# Nanobody mutations against an AlpA family phage regulatory protein

Target, an AlpA family phage regulatory protein from Pseudomonadota: MTVTIQRLPKIQTAFGLSRSSIYRLIAEGLLPKPVHIGSRAVGFPSHEVEAIVQARISGASESTIRQLVIDLTAQRTNLLSTNLLRGC

Starting nanobody, numbered sequentially along the chain: QVQLQESGGGLVQAGGSLRLSCAASGSTFGIFTTGWYRQAPGKEREFVAGINLLRSTNYADSVKGRFTISRDNAKNTVYLQMNSLKPEDTAVYYCAVATRLLSVPSLGNAELYDYWGQGTQVTVSS

This is the structural model for those sequences.
């Protein structure tokens, strides 16, 4: 499985939602916050987007999706800690 | 691409407990489902327990009430707590992961799992 960082238009297509609706989902804890990929650029890890899409297709409740967002965000810390230990 | 390391196996007396761990390394992104399977000598591999990212679980009837599967939110590690162990639980235990979020009925379908560990021996003496 290849993980990429996806920009907002691809996320809008994946969910069939407007830009403002995507940011509302983030604010409500129903989609993970994007990661920085430059000084003024953000993107969305593709495996996180896929997890949320699959959860919604499976009929998960909003409370379940909020917990999934928490779990996905926590996994970022585990992945990043190894790469950031040397002050890179 | 994904490496799975089972740990926690060993020899234990009947009635005892063990906790197995399945730790994933490598490209662990997109691991949405983890299952535990076991195979005793001369028998077919059988489903033990499974858990997905939504924390939905399923168990084989033979282990319900004795085994508990759980996941660590931060570490992408799945545990199998095995209590009240019986000699018939003796087997090699394998963890397996899927890159799809499997529904509860599908947790026991081995063909849907993409990566398998090497296995850890659990031996329960009488």
């Amino acid at each position: 499985m290849t993980v990429t960082i996806q920009r907002l238009p691809k996320i809008q297509t994946a969910f069939g939602l407007s830009r403002s609706s995507i940011y509302r989902l983030i604010a409500e804890g129903l989609l993970p916050k994007p990661v920085h990929i430059g000084s003024r650029a953000v993107g969305f890890p593709s495996h996180e987007v896929e997890a949320i899409v699959q959860a919604r297709i499976s009929g998960a409740s909003e409370s379940t999706i909020r917990q999934l967002v928490i779990d996905l965000t926590a996994q970022r810390t585990n992945l990043l800690s190894t790469n950031l230990l040397r002050g890179c | 691409q994904v490496q799975l390391q089972e740990s926690g196996g060993g020899l234990v007396q009947a009635g005892g407990s063990l906790r197995l761990s399945c730790a994933a390394s490598g490209s662990t992104f997109g691991i949405f489902t983890t299952g535990w399977y076991r195979q005793a000598p001369g028998k077919e591999r059988e489903f033990v327990a499974g858990i997905n990212l939504l924390r939905s679980t399923n168990y084989a009837d033979s282990v319900k009430g004795r085994f508990t599967i759980s996941r660590d939110n931060a570490k992408n590690t799945v545990y199998l707590q095995m209590n009240s162990l019986k000699p018939e639980d003796t087997a090699v235990y394998y963890c397996a992961v899927a890159t799809r979020l499997l529904s509860v009925p599908s947790l026991g379908n081995a063909e849907l799992y993409d990566y398998w560990g090497q296995g850890t021996q659990v031996t329960v003496s009488s």

All structures and binding outcomes here are computational predictions, not measurements.

## Trial 1: R55→N and R100→N

Computed against the reference (the best design so far, here the starting nanobody), R55→N with R100→N is negative for binding. In the reference, binder R55 in CDR2 forms a salt bridge with target D71, and R100 in CDR3 forms one with target E50. The variant cannot be placed reliably on the target. Asparagine is shorter and uncharged, so lost charge pairing is a plausible cause, though either position could be responsible.

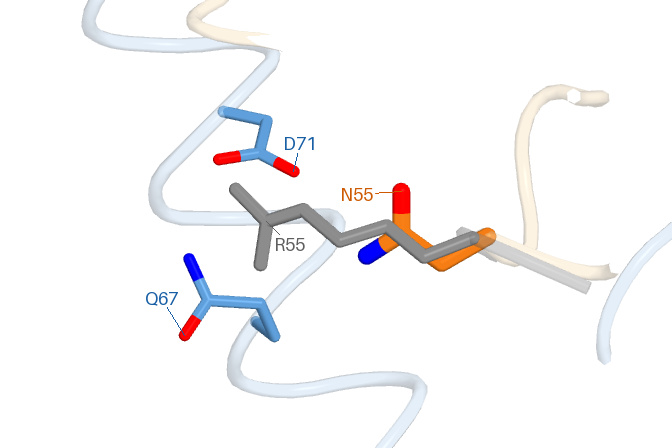
R55→N near target Q67 and D71, with the old side chain in gray, the new one in orange and target residues in blue. These views use one predicted model apiece and draw its polar contacts as dashes; a bond that most other predictions lack is treated as absent in the text.

## Trial 2: T99→R

Per the model, T99→R probably leaves affinity about the same. Binder T99 in CDR3 rests against target M1, whereas the arginine finds no lasting partner. The threonine's contact with the target's N-terminus appears dispensable. The reference keeps T99.

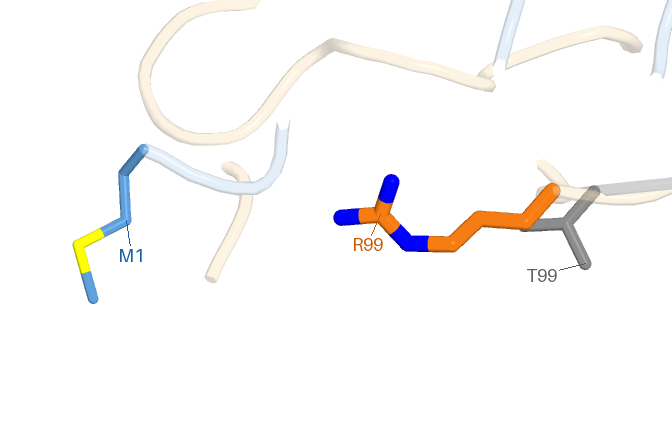
T99→R near target M1.

## Trial 3: F29→L and L54→K

The F29→L, L54→K variant, set against the reference, is a weaker predicted binder. Binder F29 in CDR1 lies against target V3, H47 and L79, while L54 in CDR2 sits among target A55, T64 and L68. No dependable binding mode emerges for the variant. Lysine's charge would suit that largely nonpolar patch poorly, but the smaller side chain at 29 may also contribute.

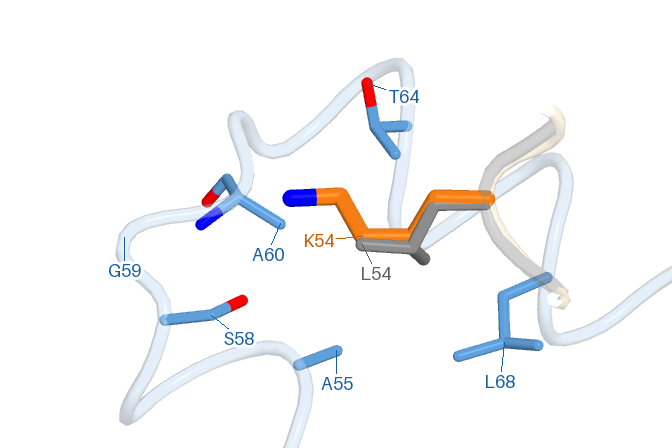
L54→K, with the variant laid onto the earlier design's pose, near target A55, T64 and L68.

## Trial 4: F29→Y

The predicted interaction between the target and the F29→Y variant is essentially unaffected. Tyrosine meets the same target residues as phenylalanine: V3, H47 and L79. The site seems to accommodate the added hydroxyl without rewarding it, and the reference keeps F29.

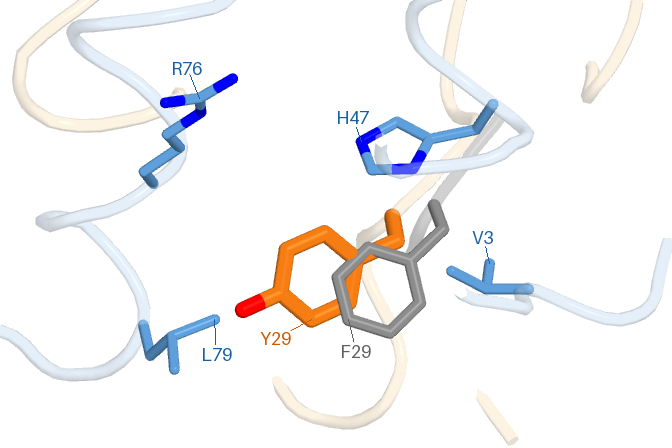
F29→Y near target V3, H47, R76 and L79.

## Trial 5: G30→D and L101→A

The modeled complex suggests that G30→D with L101→A loosens binding. Binder G30 in CDR1 only grazes target M1 and H47. L101 in CDR3 lies against target Q54 and hydrogen-bonds to it through the backbone. The variant's position on the target is uncertain. Alanine removes most of the leucine's nonpolar surface, while aspartate adds charge and restricts a flexible glycine position; either could be costly.

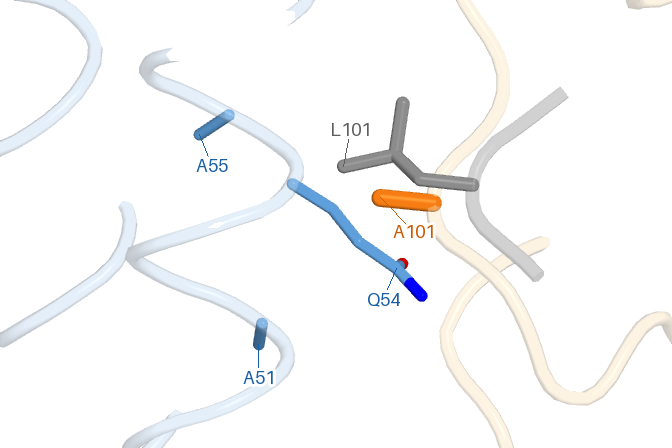
L101→A near target A51, Q54 and A55.

## Trial 6: T99→N and R100→K

Predicted engagement of the target by the T99→N, R100→K variant persists about unchanged. Binder N99 only brushes target M1 and Q54, in place of the threonine's firmer contact with M1. K100 keeps the positive charge but loses the salt bridge to target E50, making just a glancing contact with Q54. That bridge therefore looks nonessential. Neither mutation is carried forward.

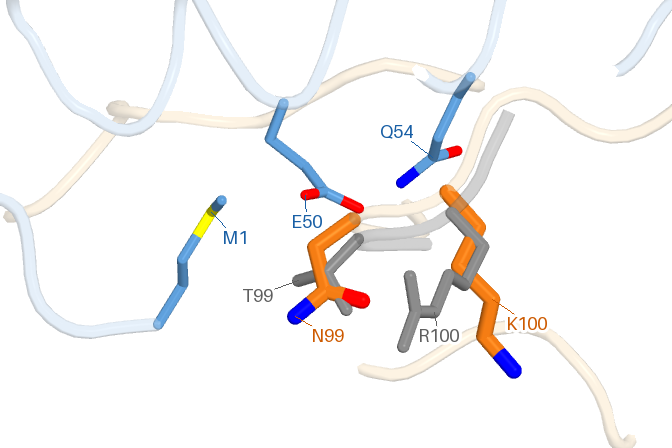
T99→N and R100→K near target M1, E50 and Q54.

## Trial 7: F32→I, L54→P, R100→Y and Y115→W

Computed against the reference, the combination of F32→I, L54→P, R100→Y and Y115→W is negative for binding. Binder F32 in CDR1 covers target E50, A51 and Q54 on a helix, and Y115 in CDR3 skims target M1. The variant, which has no reliable pose, also gives up L54's nonpolar contacts and R100's salt bridge. Losing the ring at 32 or constraining CDR2 with proline could each matter, but the effects cannot be separated.

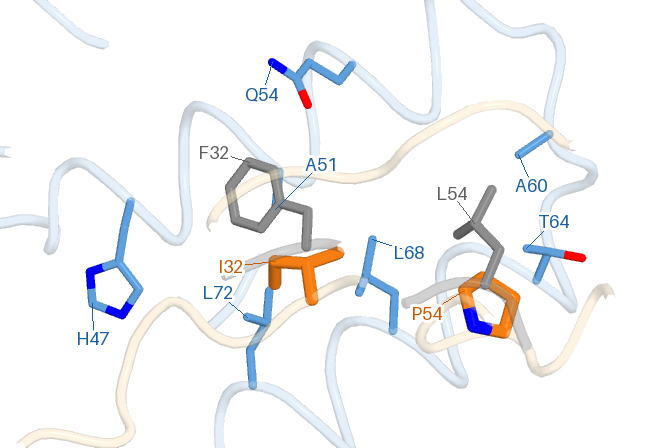
F32→I and L54→P near target H47, A51, Q54, T64 and L68.

## Trial 8: F29→L, G30→S, L53→N and L54→M

Per the model, F29→L, G30→S, L53→N and L54→M together probably lower affinity. Binder L53 in CDR2 leans on target L68, as its neighbor L54 does. The variant does not settle into a trustworthy arrangement. Polar asparagine is a poor partner for a leucine and methionine reshapes the adjacent contact, though the CDR1 mutations beside target H47 may equally be involved. The starting nanobody remains the reference.

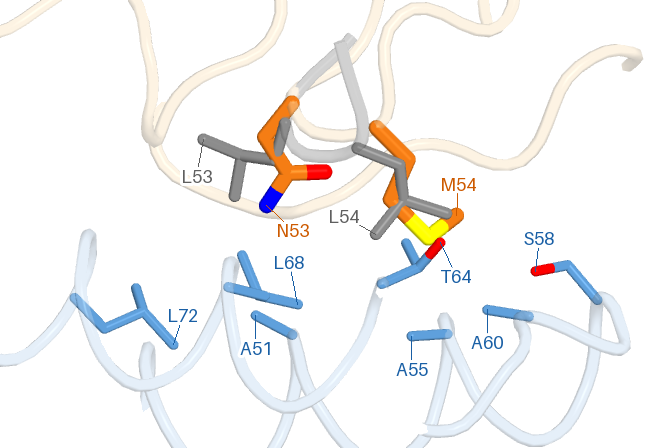
L54→M and L53→N near target A55, T64, L68 and L72.

## Trial 9: L101→I and S106→A

The L101→I, S106→A variant, set against the reference, is a stronger predicted binder. Binder I101 keeps the backbone hydrogen bond and the contact with target Q54, and also reaches target A55. Position 106 in CDR3 has no persistent target contact as either serine or alanine. Isoleucine's branching may fit the helix surface more closely, but an indirect effect of A106 on the loop cannot be excluded. Both mutations enter the reference.

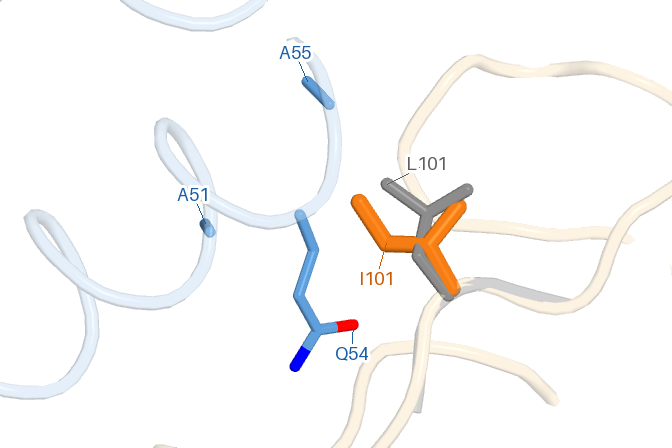
L101→I near target A51, Q54 and A55.

## Trial 10: I101→Y

The predicted interaction between the target and the I101→Y variant suffers severely. Binder I101 fits against target Q54 and A55, whereas the tyrosine variant cannot be positioned with confidence. A long, rigid ring may be too bulky where the binder's backbone comes close enough to hydrogen-bond with Q54.

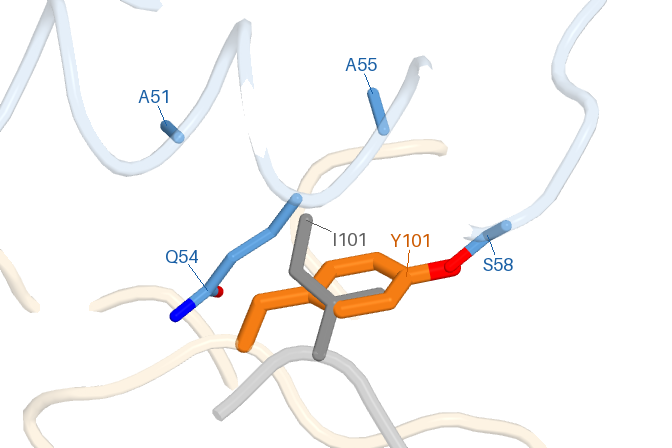
I101→Y near target A51, Q54, A55 and S58.

## Trial 11: F32→V

The modeled complex suggests that F32→V loosens binding. Binder F32 spreads across target E50, A51 and Q54, and with valine the pose becomes uncertain. Alanine's small side chain leaves room on a helix for a broad ring, which valine is probably too short to replace. Hydrophobicity alone does not seem sufficient here.

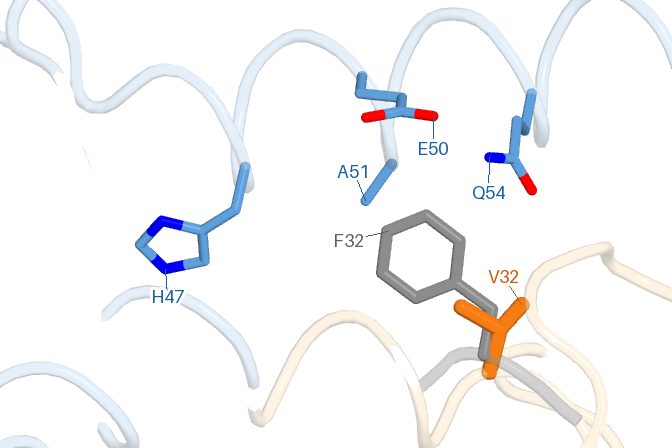
F32→V near target H47, E50, A51 and Q54.

## Trial 12: L54→I, R100→G, I101→T and Y115→F

Predicted engagement of the target wanes sharply with L54→I, R100→G, I101→T and Y115→F. In the current reference, binder L54 contacts target A55 and T64, R100 pairs with E50, I101 meets Q54 and A55, and Y115 rests on M1. The variant yields no credible pose. Threonine keeps isoleucine's branching but is smaller and polar, and glycine next to it may make CDR3 more mobile. No single mutation can be blamed.

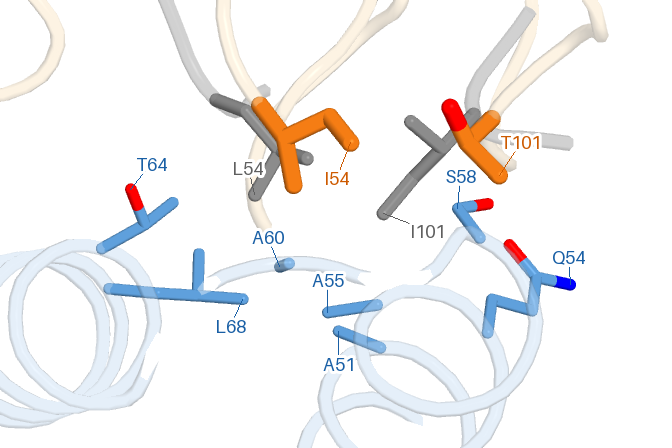
L54→I and I101→T near target Q54, A55, T64 and L68.

## Trial 13: F29→L, T33→S, R55→G and I101→L

Computed against the reference, the set F29→L, T33→S, R55→G and I101→L is strongly negative for binding. Beforehand, binder F29 touches target V3 and H47, R55 lies along Q67 and pairs with D71, and I101 contacts Q54 and A55. T33 in CDR1 has no regular partner. The variant's placement is unreliable. Since the starting nanobody accommodates L101, that reversion seems unlikely to explain everything; removing the R55 side chain is another candidate.

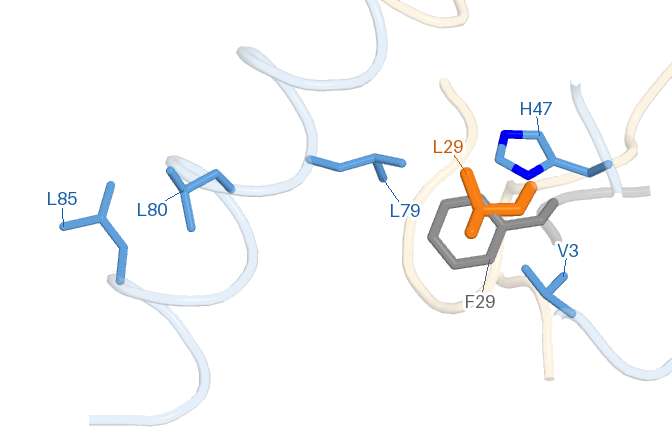
F29→L near target V3, H47 and L79.

## Trial 14: I101→D

Per the model, I101→D probably lowers affinity by a large margin. Isoleucine's contacts with target Q54 and A55 give way to an ill-defined complex. Aspartate offers little nonpolar surface, and burying its charge against these uncharged residues would likely be expensive.

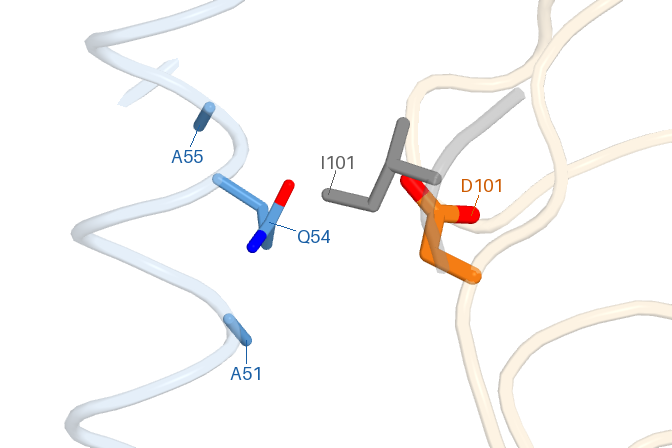
I101→D near target A51, Q54 and A55.

## Trial 15: I101→A

The I101→A variant, set against the reference, is a much weaker predicted binder. It too lacks a dependable pose. Alanine adds neither charge nor bulk, and its backbone could in principle still bond to target Q54, so the loss points to the isoleucine side chain itself. With the tyrosine and aspartate results, this suggests that binder position 101 needs a medium-sized aliphatic group.

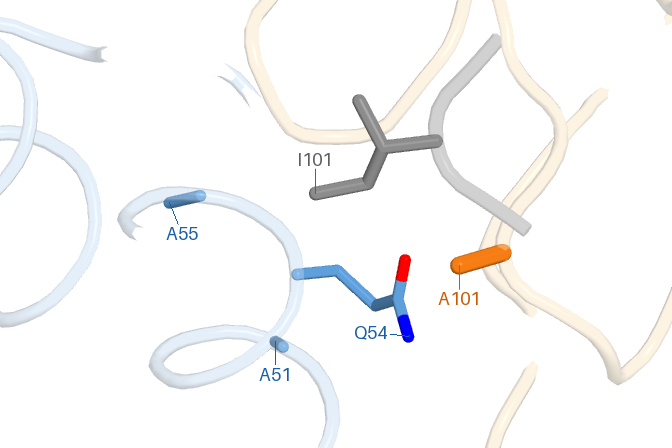
I101→A near target A51, Q54 and A55.

## Trial 16: S27→Y

The predicted interaction between the target and the S27→Y variant is largely unaffected. Binder S27 in CDR1 touches target M1. Tyrosine instead lies against target T2 and V3 and hydrogen-bonds to the V3 backbone. These new contacts bring no clear gain, perhaps because the target's N-terminus is flexible. The reference keeps S27.

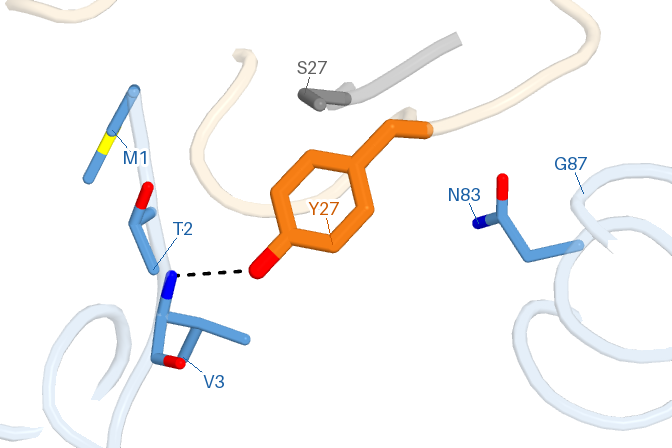
S27→Y near target M1, T2 and V3.

## Trial 17: F32→L and R55→M

The modeled complex suggests that F32→L with R55→M greatly loosens binding. The reference has binder F32 over target E50, A51 and Q54, and R55 against target Q67 and D71; the variant has no convincing binding mode. Leucine lacks the ring's flat face, and methionine is long but cannot form a salt bridge. The outcome agrees with F32→V, although the share due to each mutation is unknown.

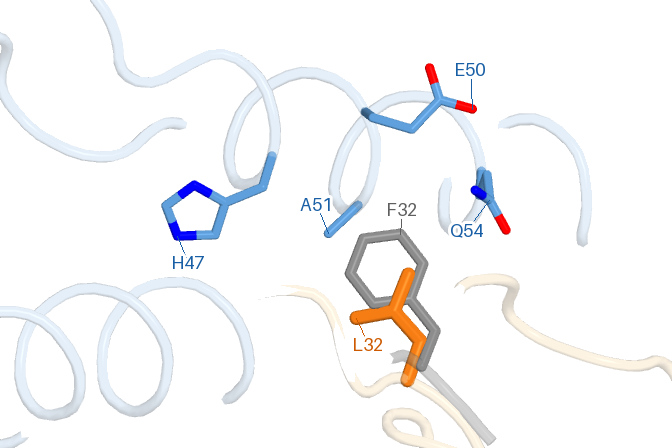
F32→L near target H47, E50, A51 and Q54.

## Trial 18: F29→R

Predicted engagement of the target by the F29→R variant intensifies. Arginine lies against target V3 and H47, just as phenylalanine does, so the contacts do not explain the gain. Its long aliphatic stem may stand in for the ring while the charged tip stays solvated. Position 29 evidently need not be aromatic, and R29 joins the reference.

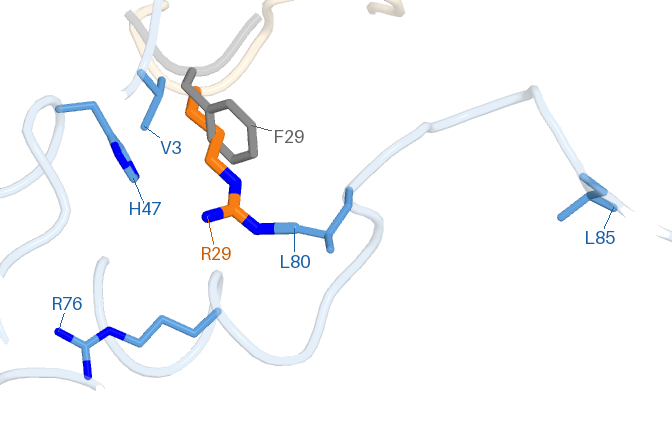
F29→R near target V3, H47 and R76.

## Trial 19: S27→R, T28→I, I31→F and L53→I

Computed against the reference, the combination of S27→R, T28→I, I31→F and L53→I is positive for binding. In CDR1, binder I28 now rests on target M1 and F31 brushes it, where neither predecessor has a consistent contact. Position 27 trades a faint touch on M1 for one on target V3. In CDR2, I53 keeps the contact with target L68.

Elsewhere, binder framework residue N73 regains the hydrogen bond to target D71 seen in the starting complex, and the backbone of binder T99 gains one to target Q54. Nonpolar cover for M1 and a slight reseating of the nanobody may both help, but no mutation is isolated. All four are carried forward.

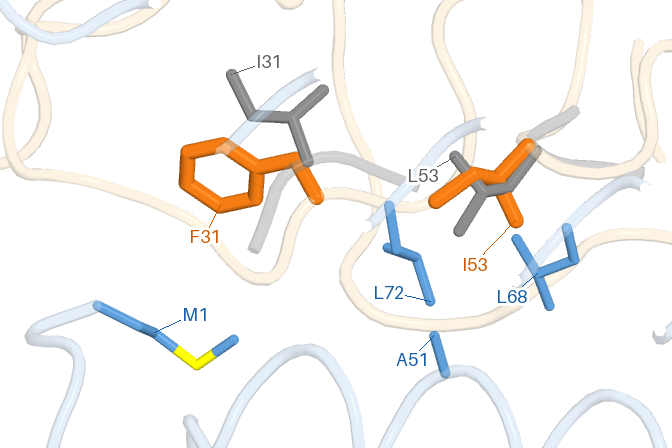
L53→I and I31→F near target M1, A51, L68 and L72.

## The resulting design

The best design overall is the trial 19 variant: QVQLQESGGGLVQAGGSLRLSCAASGRIRGFFTTGWYRQAPGKEREFVAGINILRSTNYADSVKGRFTISRDNAKNTVYLQMNSLKPEDTAVYYCAVATRILSVPALGNAELYDYWGQGTQVTVSS

It carries S27→R, T28→I, F29→R, I31→F, L53→I, L101→I and S106→A. Its predicted binding is far better than that of the starting nanobody, though the modeled interface is only moderately confident.

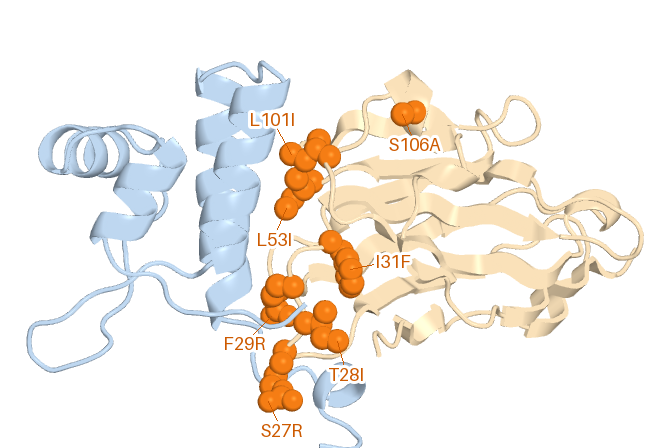
The whole final complex, with the target in pale blue, the binder in pale orange and side chains that differ from the start as orange spheres.

## What this target wants from a binder

The predictions favor close nonpolar coverage of the helical surface around target A51, Q54 and A55. The clearest requirements are a medium-sized aliphatic side chain at binder 101, with isoleucine in the best design, and a large one at 32, where no replacement tried matches phenylalanine. Binder backbone groups at 99 and 101 hydrogen-bond to target Q54.

Around target T64, L68 and D71, the favored designs keep aliphatic residues at binder 53 and 54, with R55 and N73 as partners for D71. This evidence is less direct, because positions 53 to 55 change only alongside other mutations. Binder framework residues A74, K75 and N76 extend the interface to target Q75 and N78.

Near target M1, V3 and H47, the predictions favor arginine at binder 29, whose backbone bonds to that of M1 in the final complex. Nonpolar I28 and F31 belong to a favorable combination. Positions 27 and 99 tolerate varied side chains, and the salt bridge between binder R100 and target E50 appears optional.

The predictions argue against alanine, aspartate or tyrosine at binder 101 and against shrinking F32. More tentatively, they discourage removing the charge at 55, placing polar residues at 53 or 54, and using leucine at 29, all of which appear only in combinations predicted to bind more weakly.